The starting design was a 75-residue minibinder set against a ricin B lectin domain-containing protein from Pleosporaceae. All structures and outcomes described here are model predictions, untested by experiment.

Target: MSLNVWGGATTVGTPIKLYERTPKANNTHFEIVSAGGYFARPEKGDRGYHIICANSGLYLCLNDPAGKITAKIRPPLDTAVRWNIAHVRNGAYAINNVNGDKKLQLNVRGAGKESGTEVISYAITGGAENAQFILKPVVQG

Starting design: QSLKVKVYIELPKGDNKGYAEVMNEFLEGRNKLRDELLATDSEKEKKEIVDKKFKKLKKKLERKYRKVEKKAAKQ

Backbone model:
Amino acid sequence: MSLNVWGGATTVGTPIKLYERTPKANNTHFEIVSAGGYFARPEKGDRGYHIICANSGLYLCLNDPAGKITAKIRPPLDTAVRWNIAHVRNGAYAINNVNGDKKLQLNVRGAGKESGTEVISYAITGGAENAQFILKPVVQG
Amino acid sequence: QSLKVKVYIELPKGDNKGYAEVMNEFLEGRNKLRDELLATDSEKEKKEIVDKKFKKLKKKLERKYRKVEKKAAKQ
């Protein structure tokens, strides 16, 4: 199950949900881009990222307090579109939003594993398995 | 300006240690190249970092990732 820009939609506010990987469909592709220096701390090795939906160019965006993760147009410096990617264990990453008002991370609602399960933001809690993700490169072949 | 990589973001399943080793090496290398980009005002040097060094780093990522996928498919 992969993060999916639901229905391949390119509209602002499109939700992110789980779906089977569809290798030719670019709504399962995300671009990891350095977000620049304002929320990155290069002197401490800390990095901020934009996560861009490949199908639309929209940012993966936090929607506090509702918790839904959607694709949106936002200023690059908006904390809602700036993420930290931290290796946690066994090849998994936490995808954290820590420069805004709250400390949140990407989370799979109710630890669901079915197609259509919502991807949300939730409080950072150590060891939450439904907040751990594998990053796999989109490669030829 | 940016040293991009396109990824799938997936739920963990089984043993993922091989994927982490490859992705961690890539992200560390990319961060180093970003630090080099920030340290220079030379457009020539910026171009070398993006067009040569980063391209090489991405090819290494793709090669190593394919090896991890091949090994996982045998199990």

The binder's strand lay between target segments, pairing its backbone with Met1, Leu3, Phe30 and Ile32 on one side and Ile134, Lys136 and Val138 on the other. Binder Ile9 sat among hydrophobic side chains, and binder Glu10 formed salt bridges with target Arg21 and Lys136. The first helix crossed target Tyr93 and Ser34, while the second rested on target Pro137 and Val139. Every mutation below was in the binder, and each mutant was made from, and compared with, the running best.

## Mutant 1

Glu10Lys + Pro12Ile + Asp35Arg + Arg66Phe was predicted to impair binding severely. No reliable pose emerged, so the new contacts could not be read. Charge repulsion was a plausible cause, since Lys10 would face target Arg21 and Lys136, and Arg35 would lie near target Arg47.

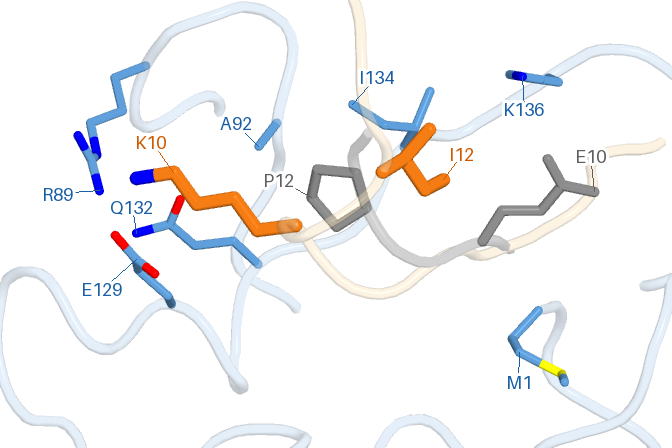
Glu10Lys and Pro12Ile, laid onto the earlier pose near target Gln132, Ile134 and Lys136, with old side chains gray, new ones orange and target residues blue. These views use one predicted model apiece and draw its polar contacts as dashes; some don't hold up in repeat predictions, and the text doesn't count them.

## Mutant 2

Lys4Tyr + Leu11Trp + Pro12Trp + Lys17Thr was predicted to impair binding. In the loop after the strand, Trp11 reached target Val108, Ala111 and Asn130, but Trp12 lacked the proline's packing against target Gln132 and Phe133. Tyr4 also gave up a salt bridge to target Glu31. These losses may have outweighed the added surface.

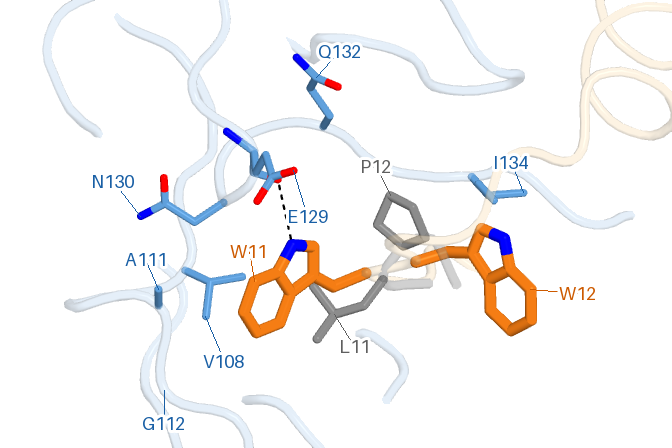
Leu11Trp and Pro12Trp beside target Val108, Ala111, Asn130 and Ile134.

## Mutant 3

Leu11Ile + Leu61Met was predicted to improve binding and became the running best. Ile11 touched target Met1, Leu18 and Lys113 just as leucine had, and Met61, in the second helix, stayed on target Pro137. Such similar contacts did not explain the gain.

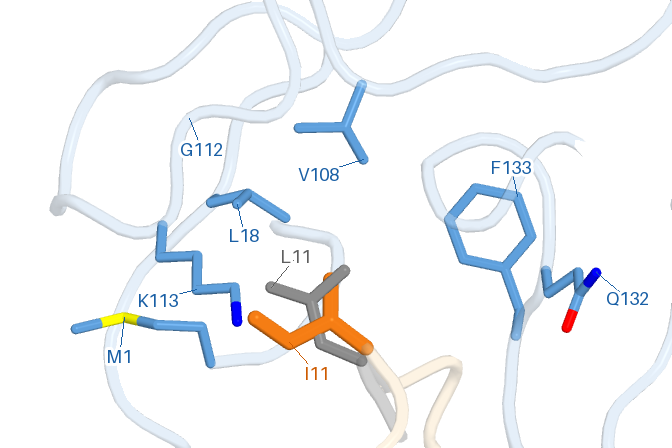
Leu11Ile among target Met1, Leu18, Lys113 and Phe133.

## Mutant 4

Asn24Asp, alone in the first helix, was predicted to improve binding and was carried forward. Like the asparagine, Asp24 packed against target Tyr93 and hydrogen-bonded to it. A carboxylate is a stronger acceptor than an amide, which may have suited the tyrosine hydroxyl.

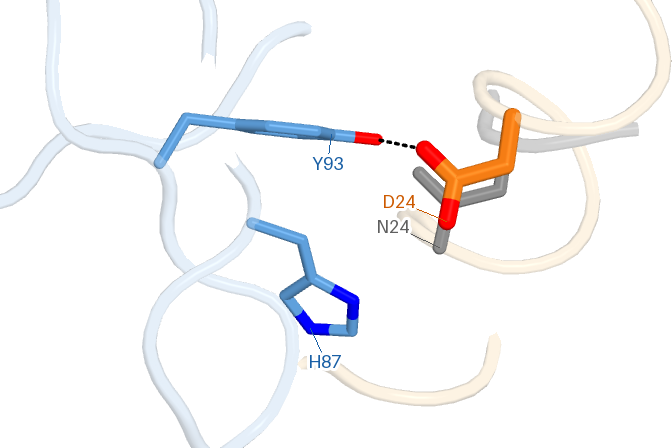
Asn24Asp with target His87 and Tyr93.

## Mutant 5

For Glu10Trp + Asn16Ser + Ala20Gln + Arg30Phe, the prediction was sharply impaired binding. Trp10 preserved the strand pairing but could not form salt bridges with target Arg21 and Lys136. Ser16 lost the backbone hydrogen bond to target Asn90, and Phe30 lost a hydrogen bond to target Ile32. A new one from Gln20 to target His87 apparently could not compensate.

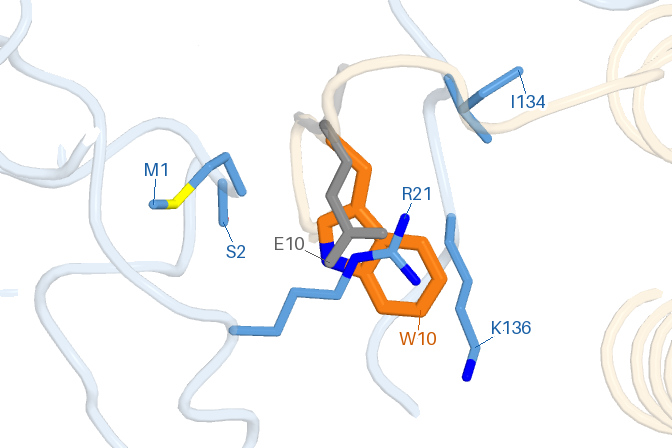
Glu10Trp with target Ser2, Arg21 and Lys136.

## Mutant 6

Met61Phe + Glu62Lys, both in the second helix, was predicted to impair binding greatly. Phe61 still lay on target Pro137, but Lys62 no longer held target Val139, and binder Met23 and Tyr65 also lost packing on this stretch. The helix may have settled less well, through either mutation.

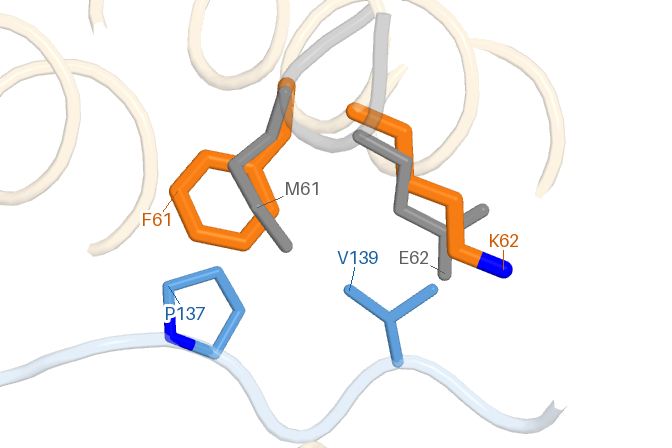
Met61Phe and Glu62Lys beside target Pro137 and Val139.

## Mutant 7

Glu10Asp + Lys17His + Asp24Asn + Glu62Lys was predicted to impair binding. The shorter Asp10 retained the salt bridges to target Arg21 and Lys136, and this time Lys62 stayed on target Val139. His17 only grazed target Asn90, where lysine had packed. Returning to Asn24 undid an earlier gain at target Tyr93 and probably contributed.

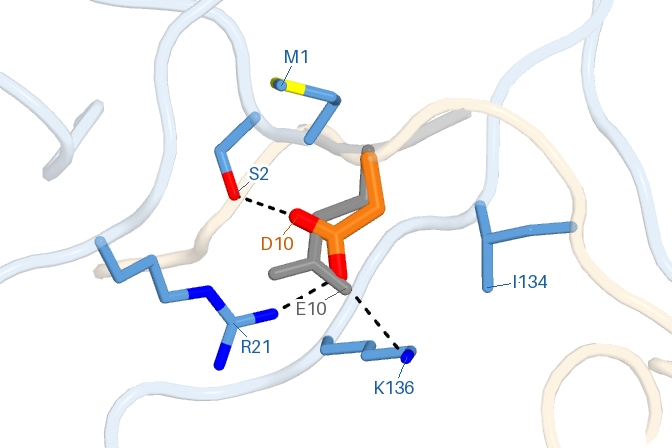
Glu10Asp with target Ser2, Arg21 and Lys136.

## Mutant 8

With Glu10Arg + Arg30Phe, binding was predicted to be badly impaired, and the binder could not be placed with confidence. Arg10 would bring positive charge to a basic site on the target, while Phe30 could not replace the arginine's hydrogen bond to the target backbone at Ile32.

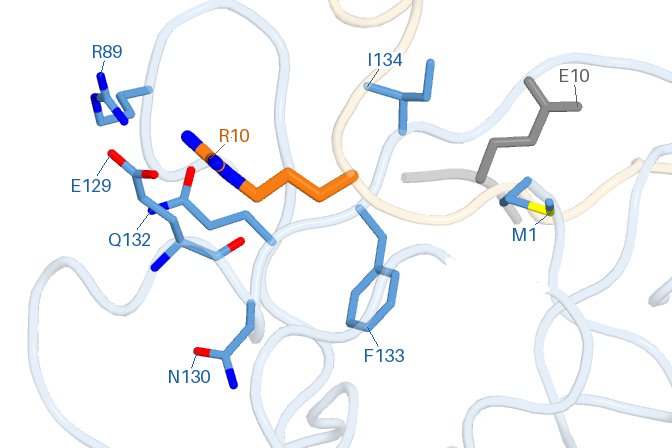
Glu10Arg, laid onto the earlier pose near target Met1, Gln132 and Ile134.

## Mutant 9

Ile11Trp + Met23Ile was predicted to impair binding. Tryptophan again reached target Val108 and Ala111 while losing packing on target Met1. In the first helix, Ile23 kept target Leu135 and Pro137 but not Tyr93, perhaps because it lacked methionine's reach. Either mutation could have been responsible.

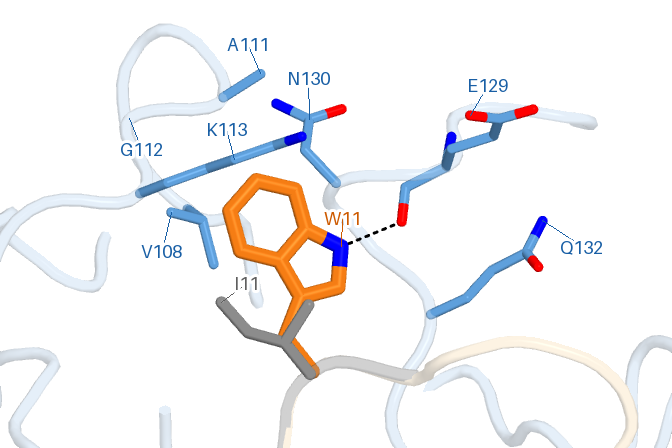
Ile11Trp beside target Val108, Ala111, Lys113 and Asn130.

## Mutant 10

Glu10Gln + Asn16Tyr was predicted to impair binding heavily. Gln10, nearly glutamate's shape but neutral, hydrogen-bonded to target Ser2 and Lys136 without the salt bridges, suggesting that the charge itself mattered. However, Tyr16 also lost the loop's backbone hydrogen bond to target Asn90.

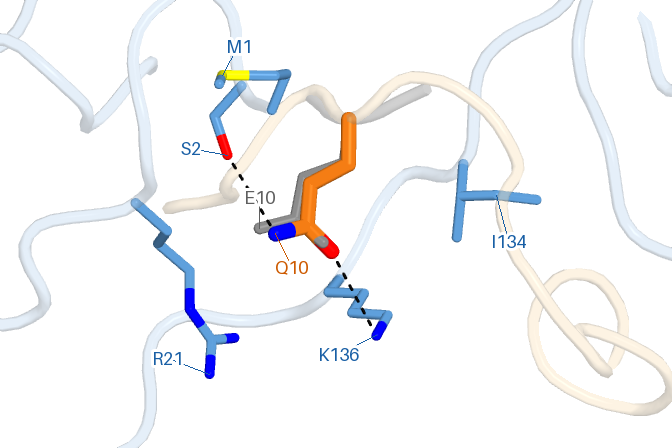
Glu10Gln with target Ser2, Arg21 and Lys136.

## Mutant 11

Glu10Lys by itself was predicted to impair binding drastically, leaving no dependable pose. This isolated the position: one charge reversal was enough, most likely because attraction to target Arg21 and Lys136 became repulsion.

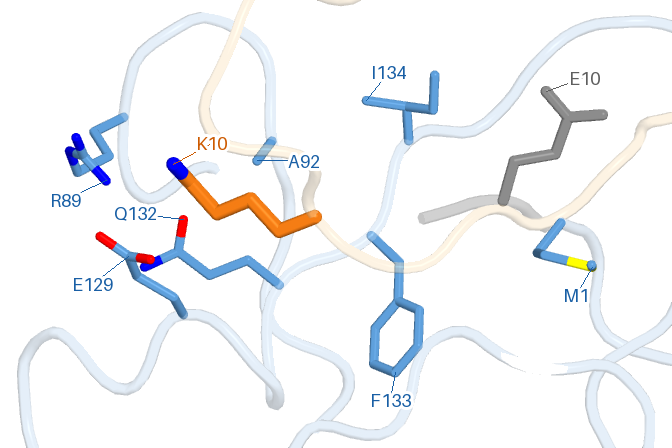
Glu10Lys, laid onto the earlier pose near target Met1, Phe133 and Ile134.

## Mutant 12

Tyr8Arg + Arg66Glu was predicted to leave binding about the same and was not kept. Arg8 preserved the strand's backbone bond to target Lys136 and gained packing on target Pro23, though it approached the like-charged target Arg21. Binder Arg66 had only brushed target Val139, so there was probably little to lose there.

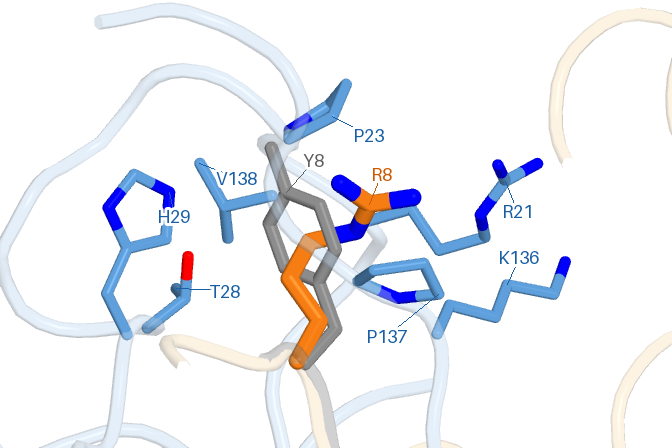
Tyr8Arg among target Arg21, Pro23, His29 and Lys136.

## Mutant 13

Lys4Arg + Met23Glu was predicted to impair binding substantially. Arg4 gained a salt bridge to target Glu31, but Glu23 lost target Pro137 and set a carboxylate against target Tyr93 and Leu135. Placing charge on that hydrophobic patch seemed the likelier cost.

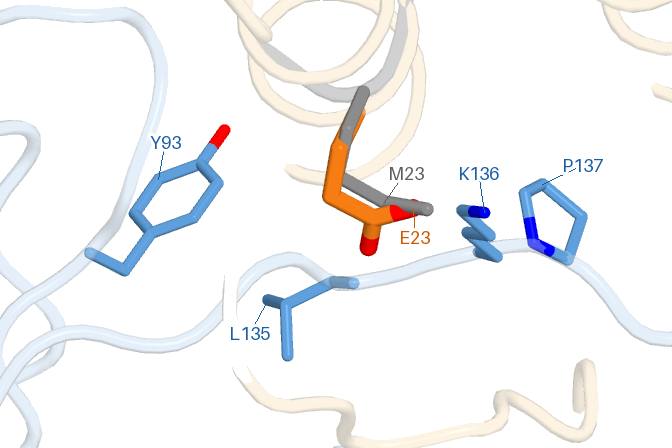
Met23Glu against target Tyr93, Leu135 and Pro137.

## Mutant 14

Tyr8His + Arg34Tyr was predicted to improve binding, making it the running best. His8 gave up the tyrosine's packing on target Arg21 and His29, but met target Pro23 and hydrogen-bonded to the target backbone at Thr28. Tyr34 stayed on target Ser34 and removed a positive charge that had started out near target Arg47. Either change might have helped.

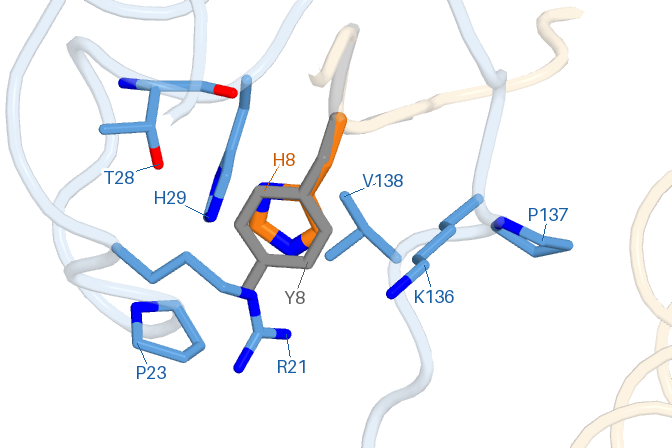
Tyr8His among target Pro23, Thr28, His29 and Val138.

## Mutant 15

Lys17Thr + Ala20Ser left predicted binding essentially unchanged and was set aside. Early in the first helix, Thr17 touched target Asn90 as lysine had, and Ser20 reproduced alanine's contacts with target Gly91 and Tyr93, consistent with the neutral result.

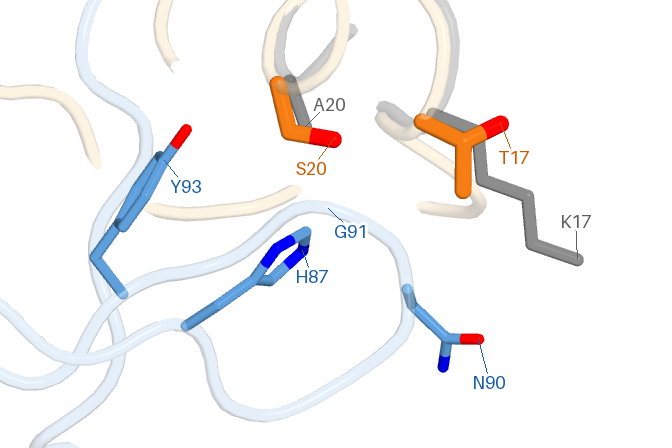
Ala20Ser and Lys17Thr beside target Asn90, Gly91 and Tyr93.

## Mutant 16

Val7Ala + Lys17Thr + Arg30Asn + Tyr65His was predicted to improve binding and was kept. Ala7 held the backbone pairing with target Phe30 but shed valine's packing, and Asn30 lost the arginine's hydrogen bond to target Ser34. Thr17 and His65 kept their predecessors' contacts. Binder Leu27 now reached target Ile32, hinting that the helix had settled closer, but the contacts did not clearly account for the gain.

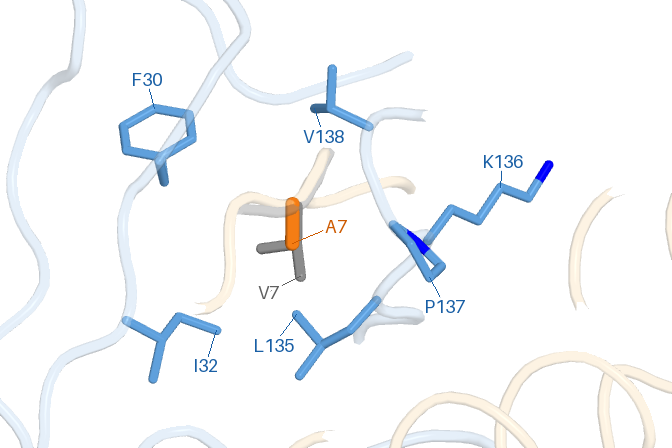
Val7Ala among target Phe30, Ile32 and Lys136.

## The final design

Mutant 16 was the best overall, with a confidently modelled interface and far better predicted binding than the start. It carried Val7Ala + Tyr8His + Leu11Ile + Lys17Thr + Asn24Asp + Arg30Asn + Arg34Tyr + Leu61Met + Tyr65His.

Final design: QSLKVKAHIEIPKGDNTGYAEVMDEFLEGNNKLYDELLATDSEKEKKEIVDKKFKKLKKKMERKHRKVEKKAAKQ

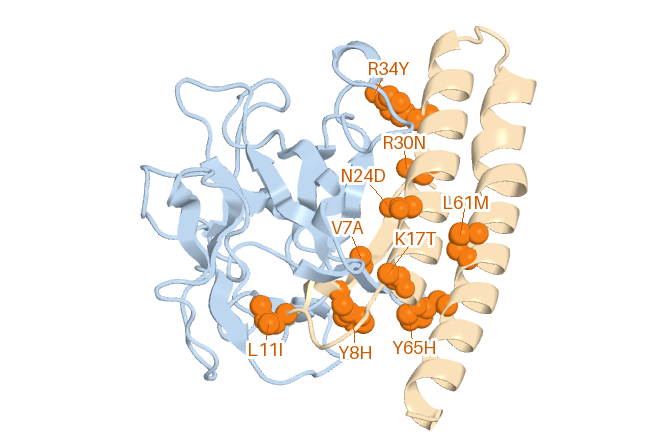
The final complex, with the target pale blue, the binder pale orange and side chains that differ from the start shown as orange spheres.

## What the target wants

The predictions favored a binder strand paired with the target backbone along both edges from positions 5 to 11. Its clearest side-chain requirement was an acid at position 10, facing target Arg21 and Lys136, with glutamate the best supported. Binder Ile9, never varied, filled the hydrophobic site around target Leu3, Phe30, Ile95 and Leu135. Alanine sufficed at binder position 7, histidine suited 8, and isoleucine suited 11.

In the first helix, the predictions favored Asp24 against target Tyr93, the only gain traced to a single mutation. They also favored keeping binder Met23 on the adjoining hydrophobic patch, a small residue at 20, and Asn16 in the preceding loop. In the second helix, Glu62 and His65 covered the target's Lys136 to Val139 stretch.

The main thing to avoid was loss or reversal of the charge at binder position 10. Tryptophan at 11, glutamate or isoleucine at 23, phenylalanine at 30 or 61, and lysine at 62 appeared only in mutants with poorer predicted binding, though always alongside other mutations.